# Designing a nanobody against a cyanobacterial metal-binding protein

The target is a metal-binding protein from Cyanobacteriota.

Target sequence: MAQHVLIVCEACGSDKKTPGDTPGKRLMRQLQVLHQQWPRRAELDLETTGCLCVCDRPCAIAFVGTHKPSFLFGDLSPETSAEDLLIAAELYLDKADGMVPAYDLPLPLRSRRIARIPAAP

Starting nanobody, numbered sequentially rather than by an antibody scheme: QVQLQESGGGTVQPGGSLKLSCSAAPEISVEIRNVGWFRQAPGQEREFVAGIFVRLGATYYADSVKGRFTISRDNAMNAVYLQMNSVKAEDTAVYYCAASKTPSSLGREEGYAYWGQGTQVTVSS

Co-folded model of the target and the binder:
């Protein structure tokens, strides 16, 4: 099992006109396609969750890693974010302390990091 | 003004191997996020062969070449390669390298902004 996970909120951004195919589910499908062909796929699990408590800022995801701070991102496009999220994941994986400076993130993600949750003691 | 350059084409026997290369002019190489190989046989529409997200290393293949062809990148050489193994007569075509500055649907020609001139691959016994 990988010690790092990218968690995607599948419930956020639900629309009465398109129930069941949420923006988060669409983002997860694109992530799965890229992840399956990604050489580093064993280093990162993809997971879904029902809610990350940022329903006003879809799509939302979290990076979580052993002994690293967790990072919450929001306002992500379900159609265009998947590649940049895996690029950001590589940065997160490669930083021993998990601290990825905003300037190092892919340009579309730089303003989309909402929170840092310090690593558990 | 060719911004991508293919090389490595030629004649190969059925069952043989050939390695194609694609390199970019320096002024566009930092902008490139995705590279794909396409091919066009006489009398046919151009079709997707293989693609790579150059930063991630994620790869994608047309069903007709899966398991026989391998796309790869050498960051030190700033080049993308197509290793063609177990070639068949049906693989005879002009092979084109194509590149995109943005994420693309793998296999969609419209997503690729830069194209090479093509290199001929002929499979004959």
């Amino acid at each position: 099992m990988a010690q790092h996970v990218l968690i995607v909120c599948e419930a956020c951004g639900s629309d009465k006109k398109t129930p069941g195919d949420t923006p988060g589910k669409r983002l997860m499908r694109q992530l799965q396609v890229l992840h399956q062909q990604w050489p580093r796929r064993a280093e990162l699990d993809l997971e879904t969750t029902g809610c990350l408590c940022v329903c006003d800022r879809p799509c939302a995801i979290a990076f979580v890693g052993t002994h690293k701070p967790s990072f919450l991102f929001g306002d992500l496009s379900p159609e265009t974010s998947a590649e940049d999220l895996l690029i950001a994941a590589e940065l997160y994986l490669d930083k021993a302390d998990g601290m990825v400076p905003a300037y190092d993130l892919p340009l579309p993600l730089r303003s989309r990091r909402i929170a840092r949750i310090p690593a558990a003691p | 003004q060719v911004q991508l350059q293919e090389s490595g084409g030629g004649t190969v026997q059925p069952g043989g191997s050939l390695k194609l290369s694609c390199s970019a002019a320096p002024e566009i190489s930092v902008e490139i996020r995705n590279v794909g190989w396409f091919r066009q046989a006489p009398g046919q529409e151009r079709e997707f062969v293989a693609g790579i997200f150059v930063r991630l290393g994620a790869t994608y293949y047309a069903d007709s070449v899966k398991g026989r062809f391998t796309i790869s990148r050498d960051n030190a050489m700033n080049a993308v390669y197509l290793q063609m193994n177990s070639v068949k007569a049906e693989d005879t075509a002009v092979y084109y390298c194509a590149a995109s500055k943005t994420p693309s649907s793998l296999g969609r020609e419209e997503g690729y902004a830069y194209w090479g001139q093509g290199t001929q691959v002929t499979v004959s016994s």

Every structure and binding effect described here is a computational prediction, not a measurement.

## The CDR1 and CDR2 loops

If F53->L is introduced into the binder, binding is predicted to stay about the same. F53, in CDR2, rests against target L34 and E83. Leucine keeps the contact with L34 but gives up E83, which binder P103 now meets instead. A smaller hydrophobic side chain therefore seems adequate here, though it offers no advantage. The starting sequence remains the working design, against which each mutant is compared.

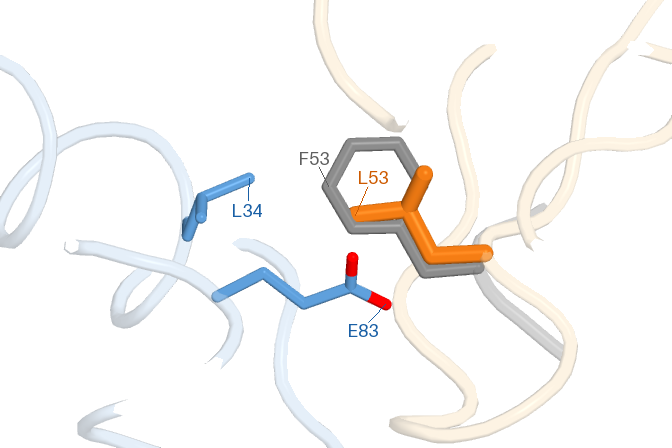
F53->L beside target L34 and E83, with the old side chain in gray, the new one in orange and target residues in blue. These views use one predicted model apiece and draw its polar contacts as dashes; the description keeps to bonds found in a majority of the models.

Should F53->Y/R55->T be adopted, the target is expected to be held more weakly. In the working design, binder F53 lies against target L34 and E83, while its CDR2 neighbour R55 leans on target I87. The mutant has no reliable bound model, so its contacts are unknown. Adding a hydroxyl to the ring or shortening the arginine could each disturb this packing, but the two effects cannot be separated.

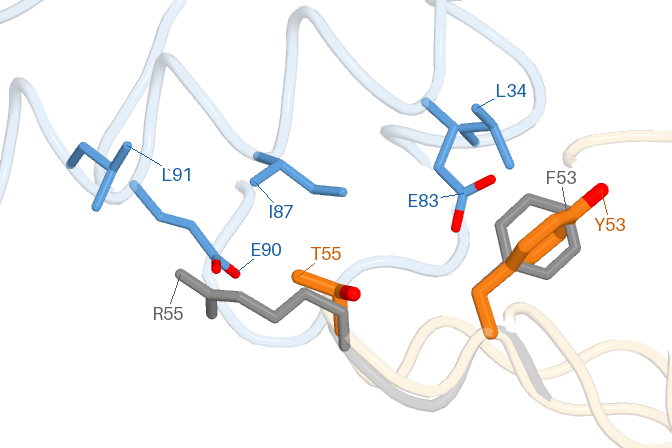
F53->Y/R55->T laid onto the working design's pose, near target L34, E83 and I87.

Under L56->Y, the modelled interaction with the target is disfavoured. Binder L56, also in CDR2, nestles among target W38, E83, L86 and I87, a largely hydrophobic patch. With tyrosine there, the binder cannot be placed with confidence. A plausible reading is that a long, rigid ring with a polar tip fits poorly where a compact leucine sits.

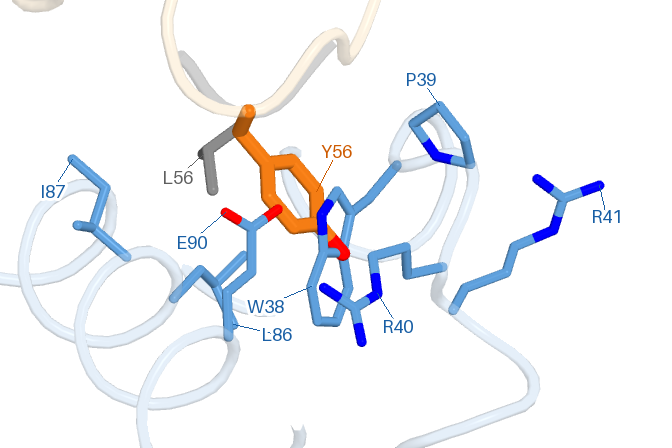
L56->Y laid onto the working design's pose, with target residues including W38, L86, I87 and E90.

The binder with E31->D/R33->Q is predicted to underperform the working design. Both positions lie in CDR1, where E31 has no steady partner and R33 forms salt bridges with target E83 and D84. No dependable pose emerges for the mutant. Glutamine can form hydrogen bonds but has no charge to pair with these acids, making it the likelier cause, although the mutation at 31 may contribute.

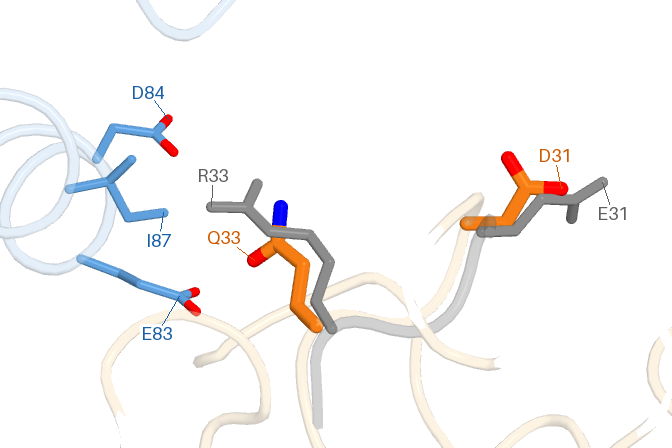
E31->D/R33->Q superimposed on the working design's pose, beside target E83, D84 and I87.

If R33->F is introduced on its own, predicted binding weakens. Phenylalanine cannot replace the salt bridges to target E83 and D84, and how this mutant would sit is uncertain. This single mutation suggests that bulk alone is not enough at binder position 33, and that the acidic surface opposite calls for arginine's charged, hydrogen-bonding tip.

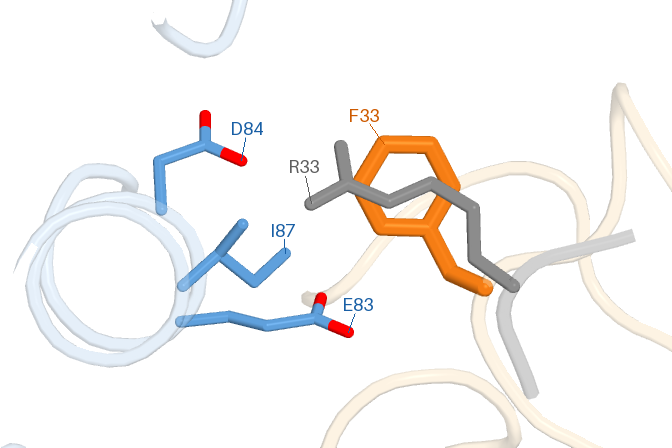
R33->F superimposed on the working design's pose, beside target E83, D84 and I87.

Should L56->G be adopted, the modelled hold on the target loosens. Glycine removes the side chain that lies among target W38, E83, L86 and I87, and no clear binding mode remains. It probably leaves the patch uncovered and may also make the loop more flexible. With both tyrosine and glycine faring worse than leucine, binder position 56 appears to need a nonpolar group of moderate size.

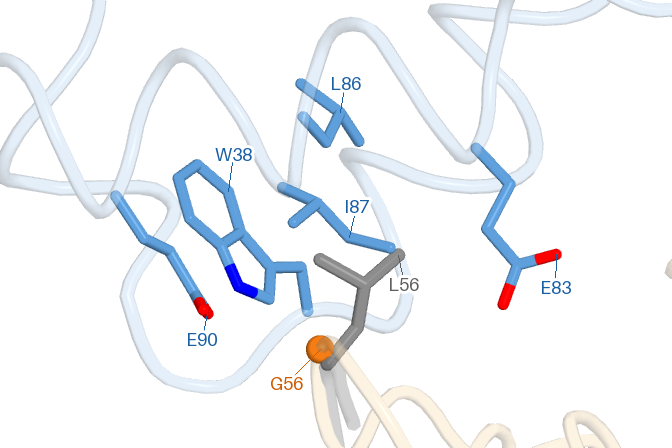
L56->G laid onto the working design's pose, among target W38, E83, L86, I87 and E90.

Under F53->S/R55->M, interaction with the target is predicted to be disfavoured. Serine offers little of the surface that binder F53 presents to target L34 and E83. Methionine could in principle lean on target I87 as binder R55 does, but it drops the positive charge. The mutant's pose is too uncertain to show which loss matters, and the working design is still the starting sequence.

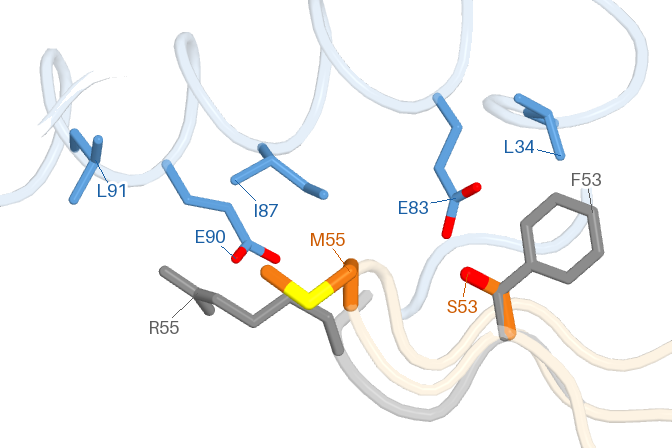
F53->S/R55->M laid onto the working design's pose, near target L34, E83 and I87.

## Binder positions 60 and 104

The binder with Y60->M/S104->A is predicted to outbind the working design, and takes its place. Neither Y60, in CDR2, nor S104, in CDR3, has a steady contact beforehand. Afterwards M60 just grazes target Q37, and A104 lightly brushes target V33 and Q37.

The larger change is that the binder shifts on the target. Binder F53 trades target E83 for Q37, and binder A58 stops packing against Q37. In CDR3, P103 settles against target L34, and L106 gains a backbone hydrogen bond to target Q37. In this pose binder R55 makes the salt bridge to target D84, while binder R33 only skims the surface. The benefit probably comes from this rearrangement, and neither mutation can be credited alone.

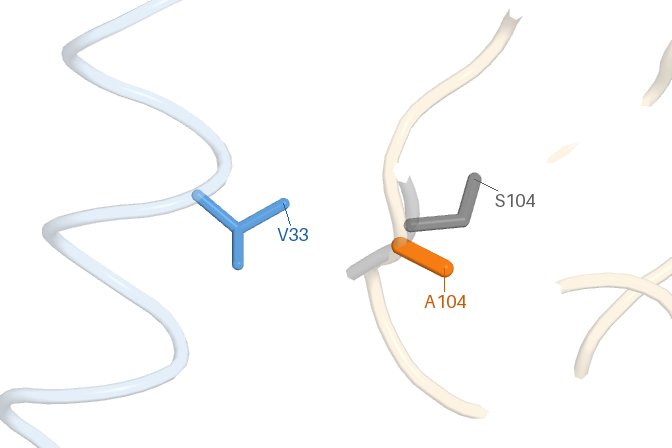
S104->A near target V33, with the previous binder laid onto the new pose.

## The CDR2 turn and its neighbours

If V54->K/R55->H is introduced, binding is predicted to weaken sharply. Binder V54 hardly reaches target E83, but R55 now lies along E83, makes a backbone hydrogen bond to it and pairs with target D84. The mutant yields no trustworthy complex. Histidine is shorter than arginine and mostly uncharged at neutral pH, so losing the salt bridge is a reasonable explanation. The lysine next door does not rescue the mutant and may carry its own cost.

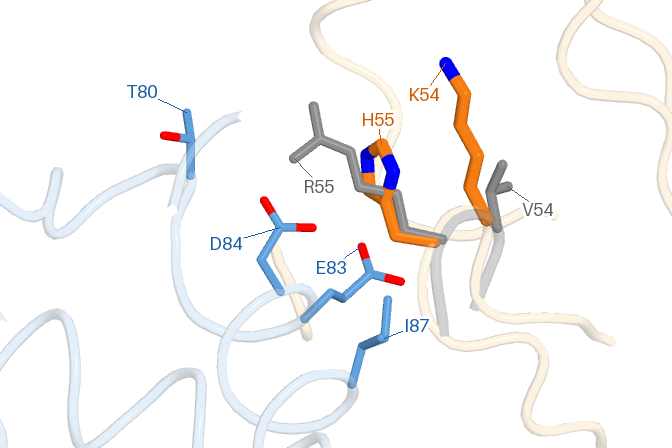
V54->K/R55->H laid onto the working design's pose, beside target T80, E83, D84 and I87.

Should A58->E be adopted, the target is expected to be held far more weakly. Binder A58, in CDR2, sits at the edge of contact with target Q37 and P39, and with glutamate the binder has no well-defined placement. A carboxylate is costly to strip of water, and these neighbours offer no positive charge in return, which may explain the large effect at so lightly engaged a position.

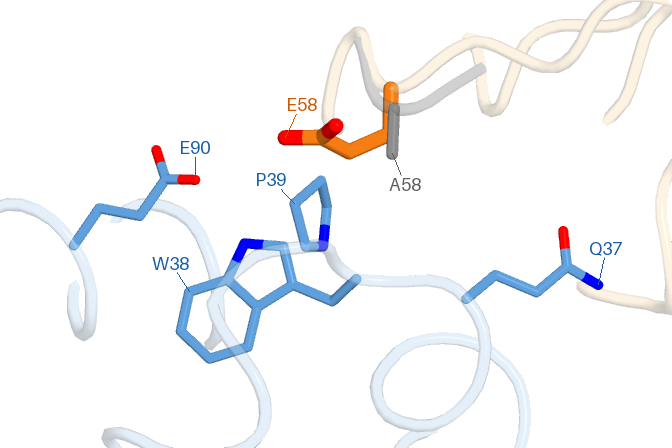
A58->E with target Q37, W38, P39 and E90.

Under R33->K/R55->N, the computed interaction is strongly disfavoured. Binder R33 has only glancing contact with target T80 and E83 at this stage, whereas binder R55 engages both E83 and D84. The mutant's contacts cannot be assigned reliably. Lysine preserves the charge at 33, while asparagine removes both charge and reach at 55, so suspicion falls mainly on the latter, without clearing the lysine.

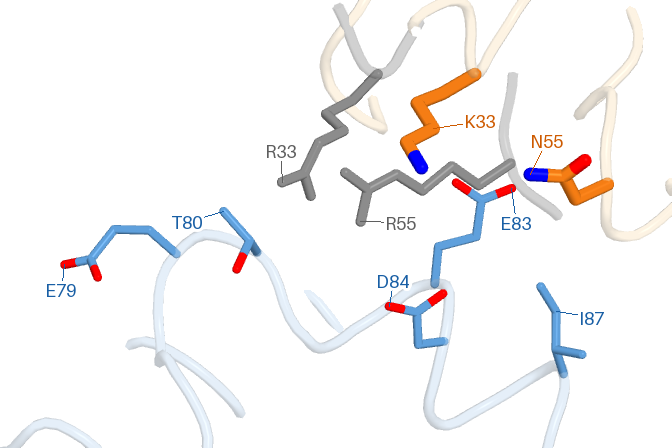
R33->K/R55->N with target E79, T80, E83, D84 and I87.

The binder with R55->Y falls short of the working design in predicted binding. Tyrosine is large enough to lie against target E83, but it cannot form arginine's salt bridge with target D84, and no convincing pose is found. Because this mutation comes alone, it shows that binder position 55 matters in the model, most likely through its charge and flexible reach.

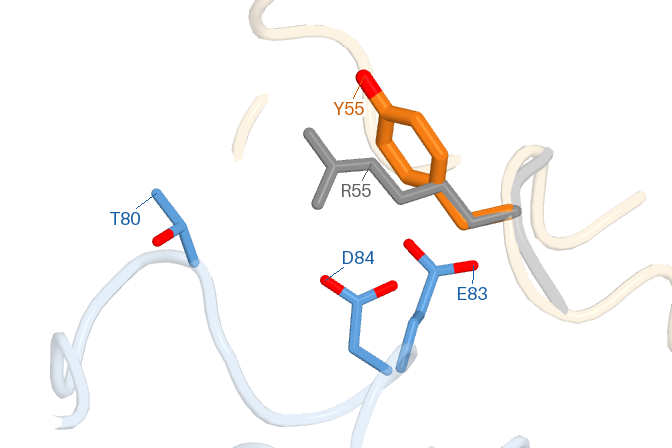
R55->Y superimposed on the working design's pose, beside target T80, E83 and D84.

If F53->L/L56->T is introduced, modelled binding becomes much weaker. Binder F53 now covers target L34 and Q37, while binder L56 rests on target W38 and L86 and makes a backbone hydrogen bond to E83. The mutant's arrangement is unresolved. Threonine is shorter and more polar than leucine, so the result fits the earlier sensitivity at 56. However, F53->L is known to be tolerated only in the starting pose and may share the blame here.

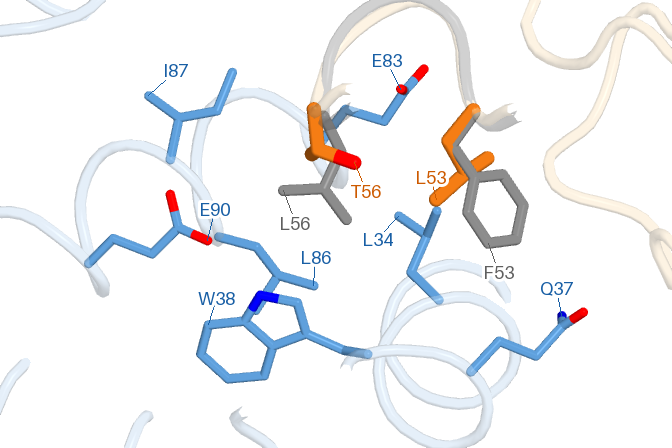
F53->L/L56->T laid onto the working design's pose, with target residues including L34, Q37, W38, E83 and L86.

## Around target Q37

Should S105->E be adopted, the target is predicted to be held more tightly. Serine and glutamate at this CDR3 position both only brush target V33 and Q37, so their direct contacts do not explain the gain. The neighbouring binder residue A104, however, acquires a backbone hydrogen bond to Q37. Glutamate may thus act indirectly, by adjusting how the loop presents its backbone. S105->E joins the working design.

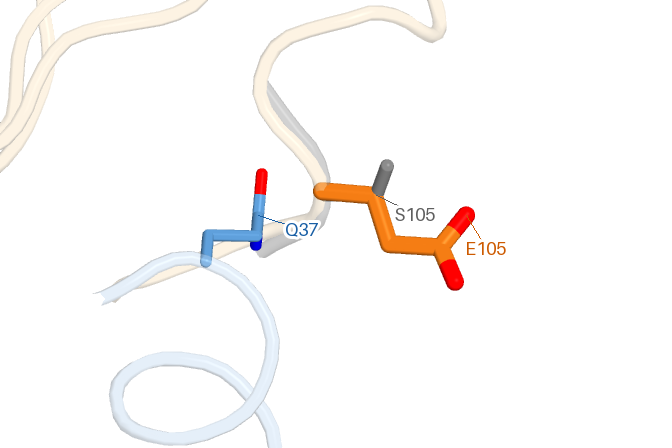
S105->E beside target Q37.

Under A58->L, the modelled interaction with the target is favoured. Binder A58 by now lies against target W38, and leucine instead reaches target Q37 and P39. In CDR1, R33 gains hydrogen bonds to target Q30 and the backbone of E79, plus a salt bridge with E83. In exchange, binder R55 and L56 lose their backbone hydrogen bonds to E83, and L56 leaves target W38.

Set beside the glutamate result, this suggests that binder position 58 has room for a larger side chain if it is nonpolar. Part of the gain may also come from the renewed engagement of R33. A58->L is carried forward.

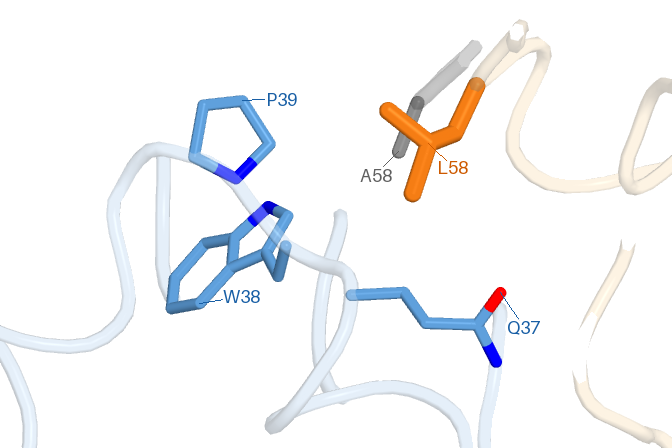
A58->L beside target Q37, W38 and P39.

The binder with L106->P is predicted to underperform the working design by a wide margin. Binder L106, in CDR3, makes a backbone hydrogen bond to target Q37, whereas proline merely rests against that residue. Proline has no amide hydrogen to donate and restricts the backbone, either of which could break the bond. The effect also spreads, as binder R33 loses its links to target Q30, E79 and E83. Binder F53 picks up target V33, and binder R55 and L56 regain their backbone bonds to E83, but these evidently do not compensate.

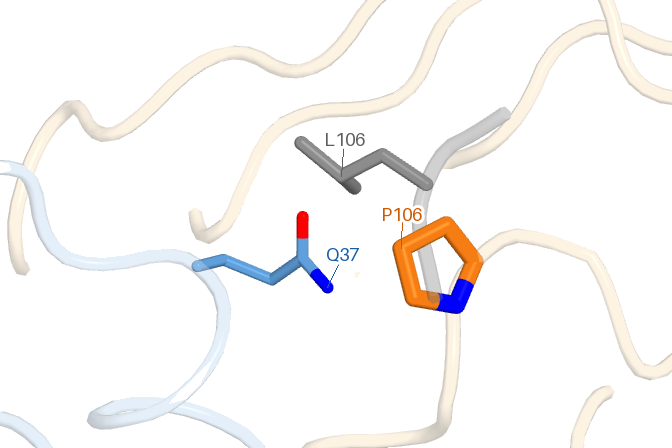
L106->P beside target Q37.

If P103->G/L106->S is introduced, binding is expected to weaken greatly. In the working design, binder P103 sits against target Q30 and L34, and binder L106 bonds to target Q37. In the mutant the pose moves, leaving G103 in faint contact with target T80 and S106 with target Q30. Binder R33 loses its hydrogen bonds to Q30 and E79, and binder F53 leaves Q37, while CDR2 gains contacts with target E83 and I87. Replacing a rigid proline and a bulky leucine with small residues probably loosens CDR3, though their separate shares are unknown.

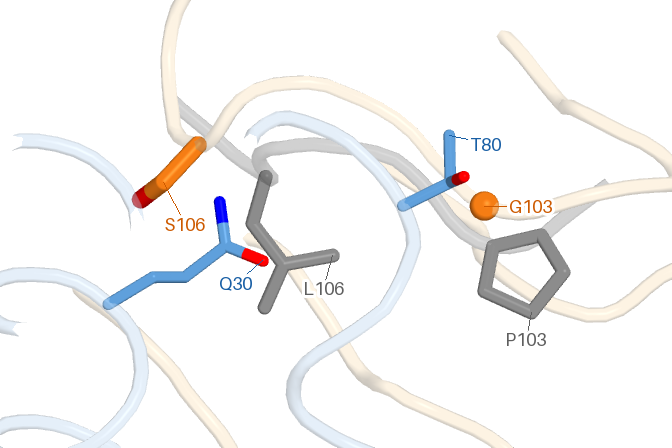
P103->G/L106->S near target Q30 and T80, with the previous binder laid onto the new pose.

## Binder positions 29 and 55

Should S29->R/R55->K be adopted, the predicted hold on the target tightens. Binder position 29, in CDR1, has no steady contact as either serine or arginine. Binder K55 does what R55 does, lying against target E83 and forming a salt bridge with D84, while binder L58 loses its packing against target Q37. These contacts do not account for the improvement, and it cannot be assigned to either mutation. They do suggest that lysine can fill arginine's role at 55. Both mutations are kept.

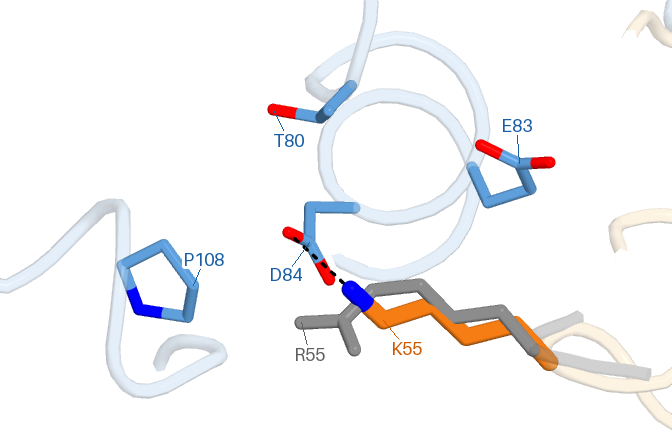
R55->K with target T80, E83, D84 and P108.

## The whole interface

The best design overall carries S29->R/R55->K/A58->L/Y60->M/S104->A/S105->E. It is predicted to bind far better than the starting nanobody, and its interface is modelled with confidence.

Final sequence: QVQLQESGGGTVQPGGSLKLSCSAAPEIRVEIRNVGWFRQAPGQEREFVAGIFVKLGLTMYADSVKGRFTISRDNAMNAVYLQMNSVKAEDTAVYYCAASKTPAELGREEGYAYWGQGTQVTVSS

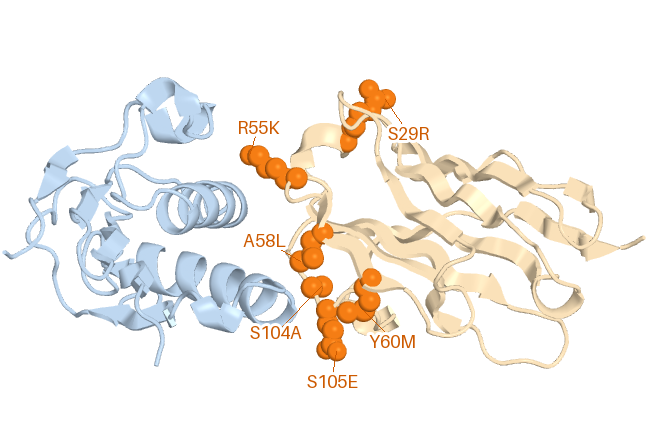
The whole final complex, with the target in pale blue, the binder in pale orange and side chains that differ from the start as orange spheres.

The predictions favour long, positively charged side chains opposite the target's acidic pair, E83 and D84. Arginine at binder position 33 pairs with E83 and hydrogen-bonds to target Q30 and the backbone of E79. Lysine or arginine at binder position 55 lies along E83 and pairs with D84.

Beside these charges, they favour nonpolar packing: binder F53 on target L34 and Q37, binder L56 on target E83, L86 and I87, and binder L58 on target P39. In CDR3, P103 covers target Q30 and L34, while A104 and L106 make backbone hydrogen bonds to target Q37 and E105 rests against it. Backbone shape appears to matter in this loop as much as side-chain chemistry.

The models argue against removing the binder's positive charge at 33 or 55, replacing L56 with something much larger or smaller, placing an acid at 58 or proline at 106, and shrinking 103 and 106 together. What they favour is a binder that meets the acidic pair with charge, covers the adjoining hydrophobic surface and keeps its CDR3 backbone within reach of target Q37.